# Substitutions in a minibinder against a DUF5069 domain-containing protein

The target was a bacterial DUF5069 domain-containing protein.

Target sequence: MSMKNKGKDLTKEAPRSPHEKIGGFVIIARAIDKCRAELWGKAGEYRFDCPLDNYLFSFKGLKGADVKKFVETGASDGEIVEWVKKNGMPKTEAEIAEWSKTIAVNNYSSEPDSKSWLEGENRRLGLQKDGTLFDMLDADDATCFKGGSNVCL

Starting binder sequence: MTEEEYLERFREILERGAEYPDPSDLRRAARAAIPDREQFARVLQLALSSGSRDALRGAGIPEEEIDRRMRVLELFQR

A model of the two together, with the target as the first chain:
Amino acid sequence: MSMKNKGKDLTKEAPRSPHEKIGGFVIIARAIDKCRAELWGKAGEYRFDCPLDNYLFSFKGLKGADVKKFVETGASDGEIVEWVKKNGMPKTEAEIAEWSKTIAVNNYSSEPDSKSWLEGENRRLGLQKDGTLFDMLDADDATCFKGGSNVCL
Amino acid sequence: MTEEEYLERFREILERGAEYPDPSDLRRAARAAIPDREQFARVLQLALSSGSRDALRGAGIPEEEIDRRMRVLELFQR
């Protein structure tokens, strides 16, 4: 059993921002944190293999379950990124960069129901109506850990 | 309150989705009904995994609207 990569306790602090890149991929740092937390039993209200994570998995033609299986070996961030690059559908560095740029500015402009949902969350959080999913997640994470659970109601 | 009772309350809110034209109002109602964050996440997972489509169908909600409400629930996973 490896102890070196058990990850964050997500009942006490947020996972890394979806903006954070490893190997050119947005989302993946956050997905790794959530995956480790699930394996460790400390995911709290966070879920690995959710719709956000599946933007990455669909882009690479991967299954979240297979990614989780590899994370379970105790792999480092770098080893996980190399595994993701080597498996699934091949992508060039340029394709990864373009995908990351495109998804980071996503505000669901072409998906009306998802857009309506995001606009509602942006309003709740005091953000611009047309703000991005990534910025909404950062703001929401910031509110979750500012005090006891009663304050978050 | 038991987890099953929370799931029933959650489904009642979901069935009355027309009363919540803004998806944030739906989330707010569900969070008020299930104040504990970890319990909310678990109940949300249960609602997504089994039975909720049948409950909505039984309440007379059209399939297209059921799809819409279930997609909104998926988006609350973080």

All structures and outcomes here were computed, so they describe predicted interface quality and rest on no experiment.

Design 1. The binder with p.Arg37Val was a weaker predicted hit than its parent (the best design so far, here the starting sequence). In binder helix 3, Arg37 had formed a salt bridge with target Glu45 and lain against target Cys144 and Cys152. Valine touched target Glu45 and Asn150 but had no charge to offer. Binder Arg27 and Arg31 found new polar contacts, while binder Ser24 lost its hydrogen bond to the backbone of target Gly120. The rearrangement apparently did not make up for removing a long, positive side chain.

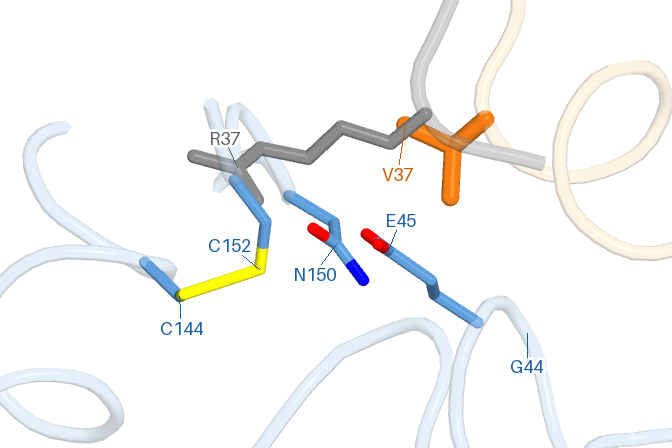
The p.Arg37Val site, with the old side chain in gray, the new one in orange, and target residues including Glu45, Asn150 and Cys152 in blue. Dashes in these pictures mark polar contacts in a single prediction; only those that persist from model to model count as bonds in the text.

Design 2. The predicted binding outcome for p.Arg31Met, compared with the parent, was a gain. Arg31, in binder helix 2, had made no steady target contact, and methionine only grazed target Leu153. A nonpolar side chain may be a better neighbor for leucine, but so light a touch explains little, especially as binder Ser24 lost its bond to target Gly120. The substitution was carried forward.

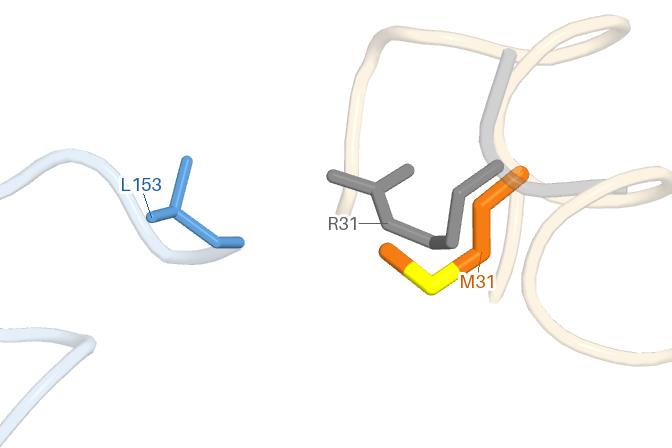
The p.Arg31Met site beside target Leu153.

Design 3. The p.Arg37Met variant's predicted affinity sank far below the parent's. Binder Arg37 had paired with target Glu45 and rested against target Cys152, whereas the methionine variant could not be placed reliably on the target. Methionine keeps much of arginine's reach without its charge, which suggests that length alone was not enough here.

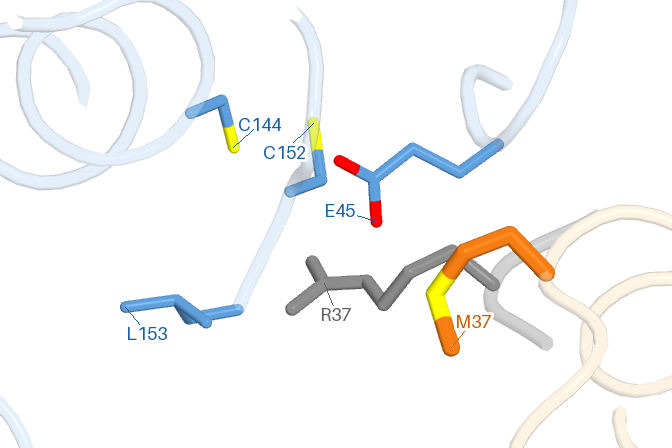
The p.Arg37Met variant laid onto the parent's pose, with target Glu45, Cys144, Cys152 and Leu153.

Design 4. With p.Asp22Tyr, the binder was modelled as a weaker hit than the parent. Asp22, in the loop before binder helix 2, had formed a salt bridge with target Arg123. Tyrosine only brushed that arginine, and binder Ser24 lost its hydrogen bond to target Glu121. A bulky neutral ring was probably a poor exchange for a complementary charge.

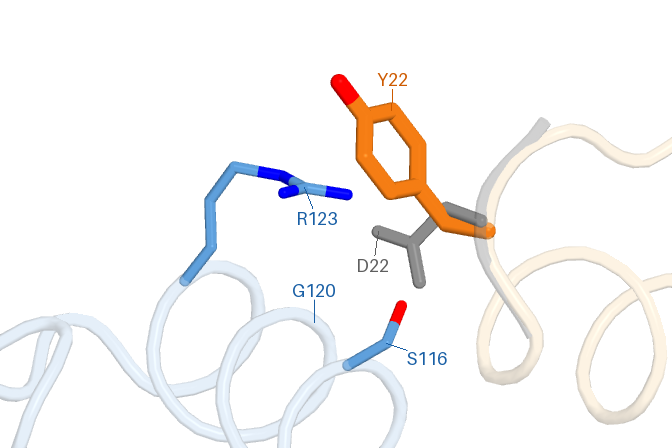
The p.Asp22Tyr site with target Ser116, Gly120 and Arg123.

Design 5. For p.Arg78Lys, the computed outcome against the parent was a gain. At the binder's C terminus, lysine preserved arginine's salt bridges to target Glu45, Asp140 and Asp141 and the backbone hydrogen bond to target Lys34. It still lay against target Tyr46, though without the hydrogen bond. Binder Arg37 also gained a salt bridge with target Asp140 and contact with target Cys144, so the smaller charged group may have eased the fit nearby. This design became the parent.

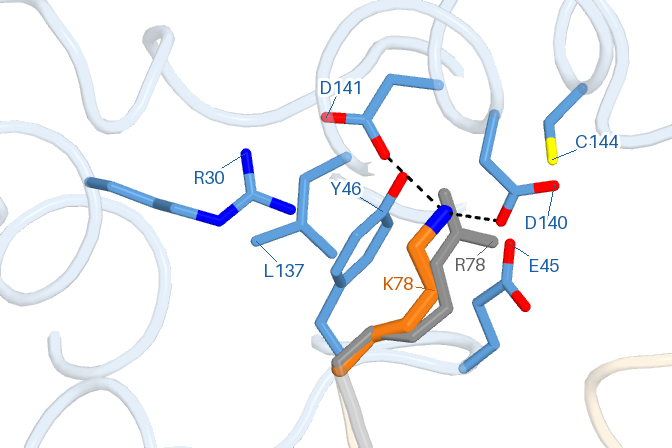
The p.Arg78Lys site among target residues including Glu45, Tyr46, Asp140 and Asp141.

Design 6. The p.Asp25Glu variant's affinity was predicted to rise above the parent's. Asp25, in binder helix 2, had lacked a steady partner on the target. Glutamate, one methylene longer, formed a salt bridge with target Arg123, and neighboring binder Ser24 settled against target Glu121. The likely benefit was that the same charge could now reach a partner. The substitution was kept alongside Met31 and Lys78.

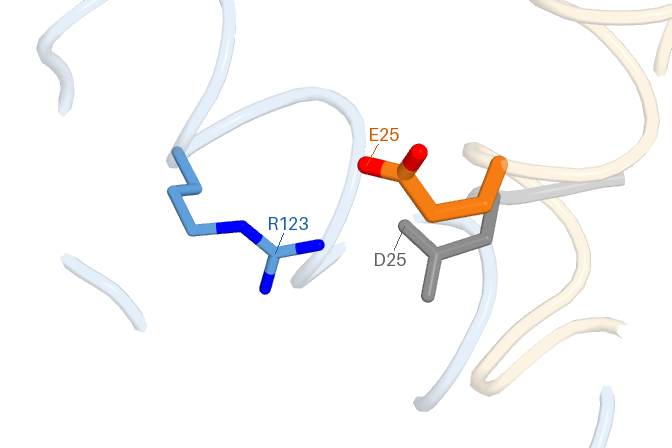
The p.Asp25Glu site with target Arg123.

Design 7. The binder carrying p.Arg68His was a weaker predicted hit than the parent. From binder helix 5, Arg68 had lain against target Asp113 and formed a salt bridge with it. Histidine kept the contact but supplied a hydrogen bond instead. Being shorter and mostly uncharged at neutral pH, it was plausibly a poorer match for the carboxylate.

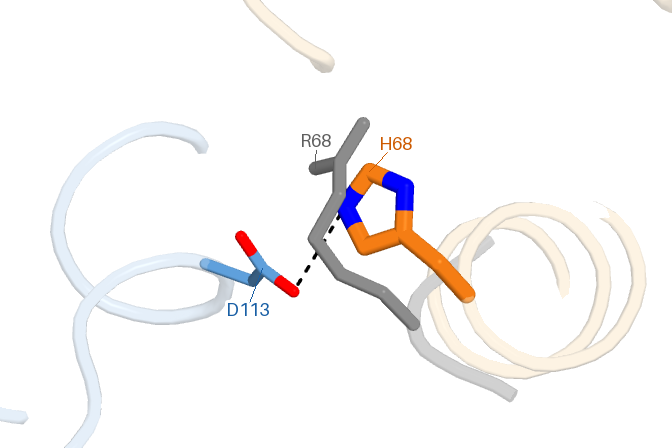
The p.Arg68His site with target Asp113.

Design 8. Relative to the parent, the modelled outcome for p.Phe76Ile was a loss. Phe76, in binder helix 5, had packed against target Trp117, which isoleucine scarcely reached. Binder Arg71 gained a salt bridge with target Glu111 and binder Leu75 met target Tyr108, but binder Ser24 lost its hydrogen bond to target Glu121. A broad aromatic ring seemed to suit the tryptophan better than a smaller, branched side chain.

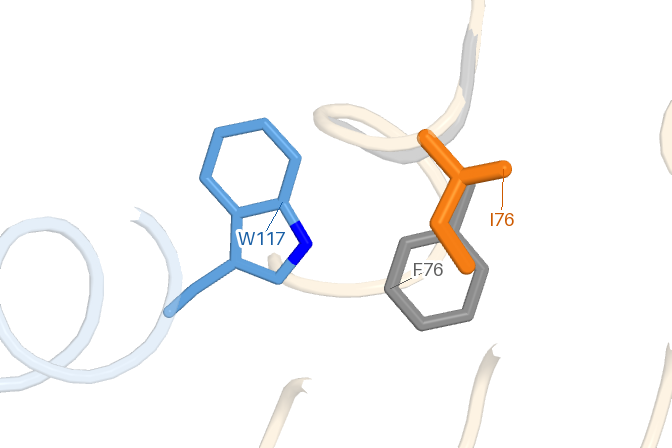
The p.Phe76Ile site with target Trp117.

Design 9. The p.Gln77Val variant's expected affinity fell far below the parent's. Gln77, in the binder's C-terminal tail, had nestled against target Arg47, Cys50 and Pro51. With valine, no dependable bound arrangement emerged, leaving no new contacts to interpret. Valine is shorter and branches next to the backbone, so it may have missed that surface or disturbed the tail.

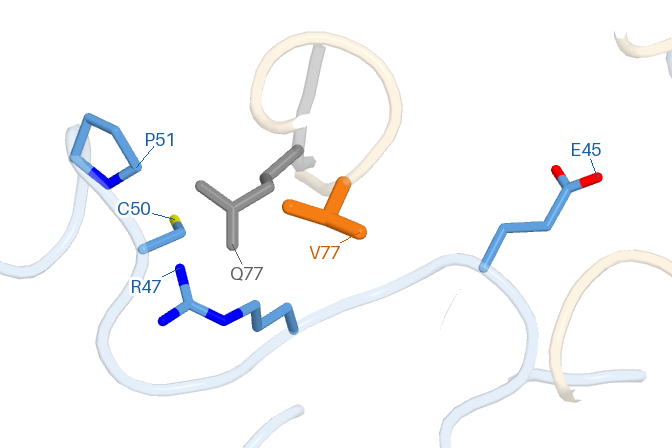
The p.Gln77Val site with target Glu45, Arg47, Cys50 and Pro51.

Design 10. With p.Lys78Phe, the binder was predicted to be a much weaker hit than the parent. The terminal residue kept its backbone hydrogen bond to target Lys34, and its ring lay against target Tyr46, Trp117, Met136, Leu137 and Asp140. However, lysine's salt bridges to target Asp140 and Asp141 were gone. Broader packing apparently could not repay the cost of leaving these acids without that positive partner.

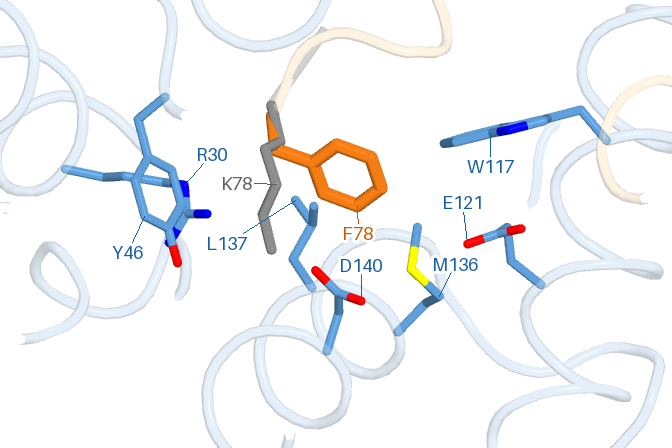
The p.Lys78Phe site among target residues including Tyr46, Trp117, Met136, Leu137 and Asp140.

Design 11. The computed outcome for p.Asp36Pro was a large loss against the parent. Asp36, in the loop leading into binder helix 3, had only skimmed target Leu153, and the proline variant had no trustworthy placement. That faint contact does not explain the result. Proline restricts the backbone and may have distorted the start of the helix, next to binder Arg37.

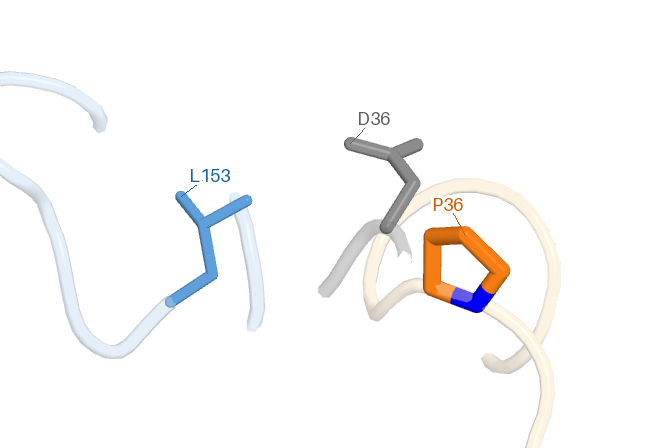
The p.Asp36Pro variant laid onto the parent's pose, with target Leu153.

Design 12. The p.Glu74Phe variant's modelled affinity dropped far below the parent's. Glu74, in binder helix 5, had made only glancing contact with target Pro51, yet with phenylalanine the binding mode became uncertain. The ring may have crowded the interface edge, or the charge may have mattered within the binder, but the contacts could not settle this.

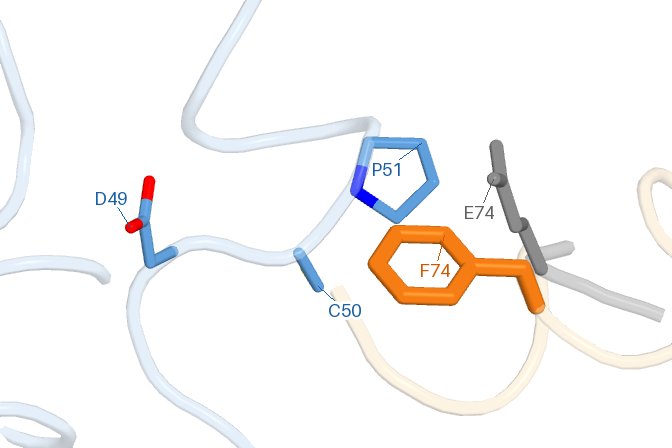
The p.Glu74Phe variant laid onto the parent's pose, with target Asp49, Cys50 and Pro51.

Design 13. The binder with p.Arg37Asp was a far weaker predicted hit than the parent. In this parent, binder Arg37 lay against target Cys152 and Leu153, without its earlier salt bridges. Aspartate gave up that packing and put a negative charge near target Glu45. Binder Ser24 and Arg27 also lost polar contacts with target Gly120 and Glu121, respectively, and binder Arg28 came near the like-charged target Arg124. Together with the valine and methionine results, this suggested that position 37 favored a long, positive side chain beside an acidic patch.

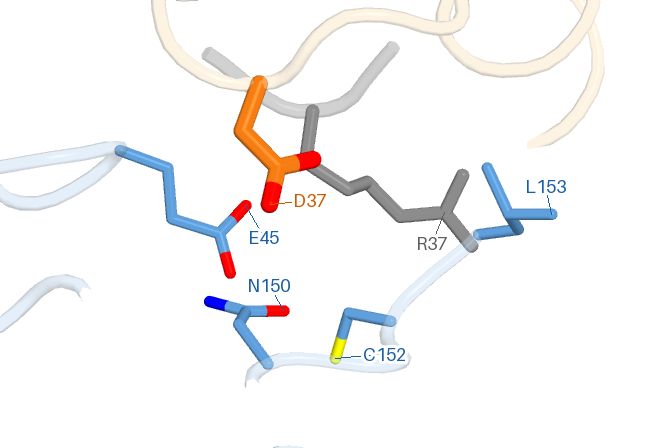
The p.Arg37Asp site with target Glu45, Asn150, Cys152 and Leu153.

Design 14. The predicted outcome for p.Lys78Arg, set against the parent, was a wash. Restoring the binder's terminal arginine kept the salt bridges to target Asp140 and Asp141, adding one to target Glu45 and a hydrogen bond to target Tyr46. Perhaps offsetting this, it sat near positive target Arg30, and binder Glu25 lost its bridge to target Arg123. Lysine's advantage in design 5 thus seemed to depend on the surrounding sequence. The parent kept Lys78.

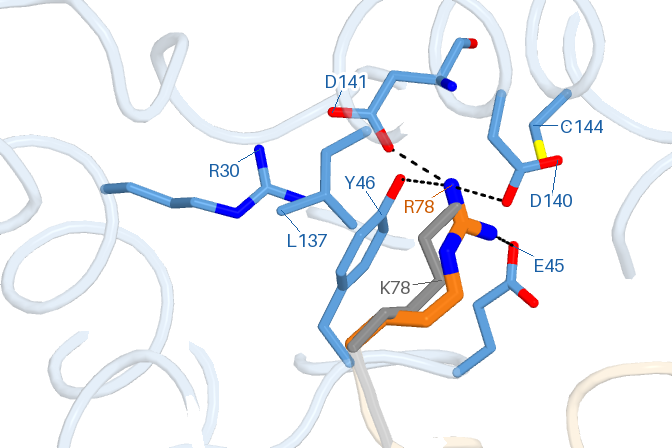
The p.Lys78Arg site among target residues including Arg30, Glu45, Tyr46, Asp140 and Asp141.

Design 15. The p.Gln45Asp variant's affinity was expected to stay about level with the parent's. In binder helix 3, Gln45 had touched target Arg47 and hydrogen-bonded to it. Aspartate turned that bond into a salt bridge, but binder Gln77 lost contact with target Arg47, as did binder Lys78 with target Glu45. These effects may have cancelled, and Gln45 was retained.

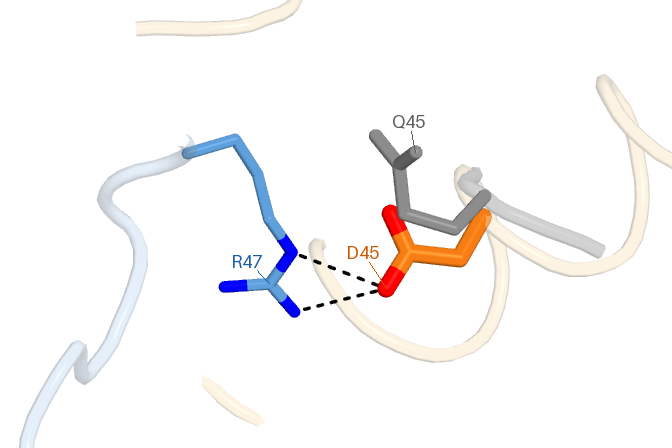
The p.Gln45Asp site with target Arg47.

Design 16. The binder carrying p.Gln45Phe was computed to be a much weaker hit than the parent. Phenylalanine could not replace glutamine's hydrogen bond to target Arg47, and no reliable complex was obtained. Since aspartate had been tolerated, this binder position probably needed a modestly sized polar group able to accept a hydrogen bond.

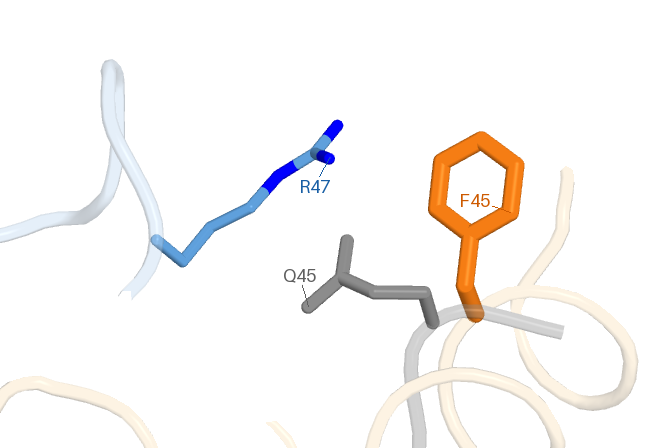
The p.Gln45Phe variant laid onto the parent's pose, with target Arg47.

Design 17. For p.Phe76Leu, the predicted outcome against the parent was a large loss. Leucine still rested against target Trp117, and binder Leu75 and Lys78 gained packing. However, binder Ser24 lost its hydrogen bonds to target Gly120 and Glu121, and binder Arg37 approached positive target Arg124. Both aliphatic replacements at position 76 disturbed Ser24, hinting that the phenyl ring helped set the binder's orientation.

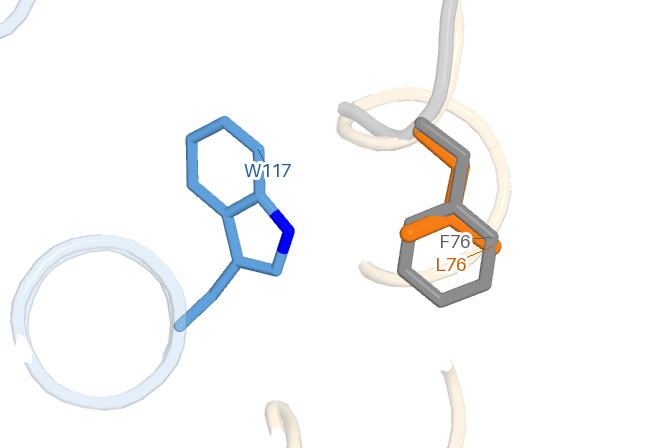
The p.Phe76Leu site with target Trp117.

The best overall was design 6, which combined p.Asp25Glu, p.Arg31Met and p.Arg78Lys. It was predicted to bind far better than the starting binder, and its interface was modelled with confidence.

Final binder sequence: MTEEEYLERFREILERGAEYPDPSELRRAAMAAIPDREQFARVLQLALSSGSRDALRGAGIPEEEIDRRMRVLELFQK

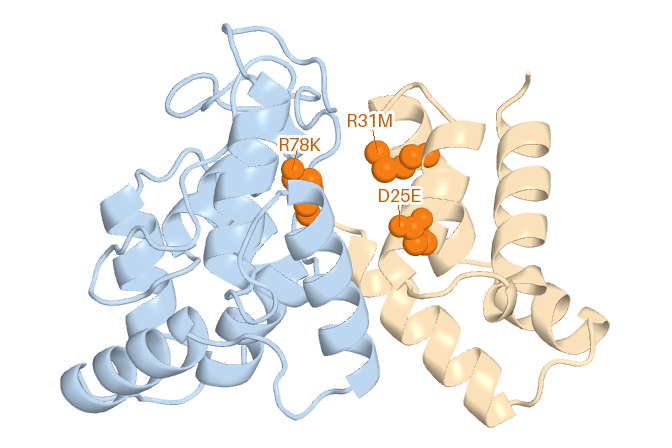
The whole final complex, with the target in pale blue, the binder in pale orange, and side chains that differ from the start as orange spheres.

Against this target, the predictions favored matched charges around a hydrophobic contact at target Trp117. That residue was best served by aromatic binder Phe76, accompanied by binder Pro23 and Leu75, which were never varied. The preferred binder had lysine or arginine at 78 for target Asp140 and Asp141, arginine at 68 for target Asp113, and arginine at 37 near target Glu45 and Cys152. Target Arg123 was best met by acids, binder Asp22 and Glu25, and target Arg47 by glutamine or aspartate at binder position 45. Binder Gln77 was preferred against target Cys50 and Pro51, and binder Met31 helped for less clear reasons.

The predictions disfavored aromatic rings at binder positions 22, 45, 74 and 78, removal of the positive charge at 37 or 68, branched aliphatic residues at 76 or 77, and proline at 36. Extra packing did not make up for lost charge pairing at the C terminus, and even positions that hardly touched the target were not always free to change.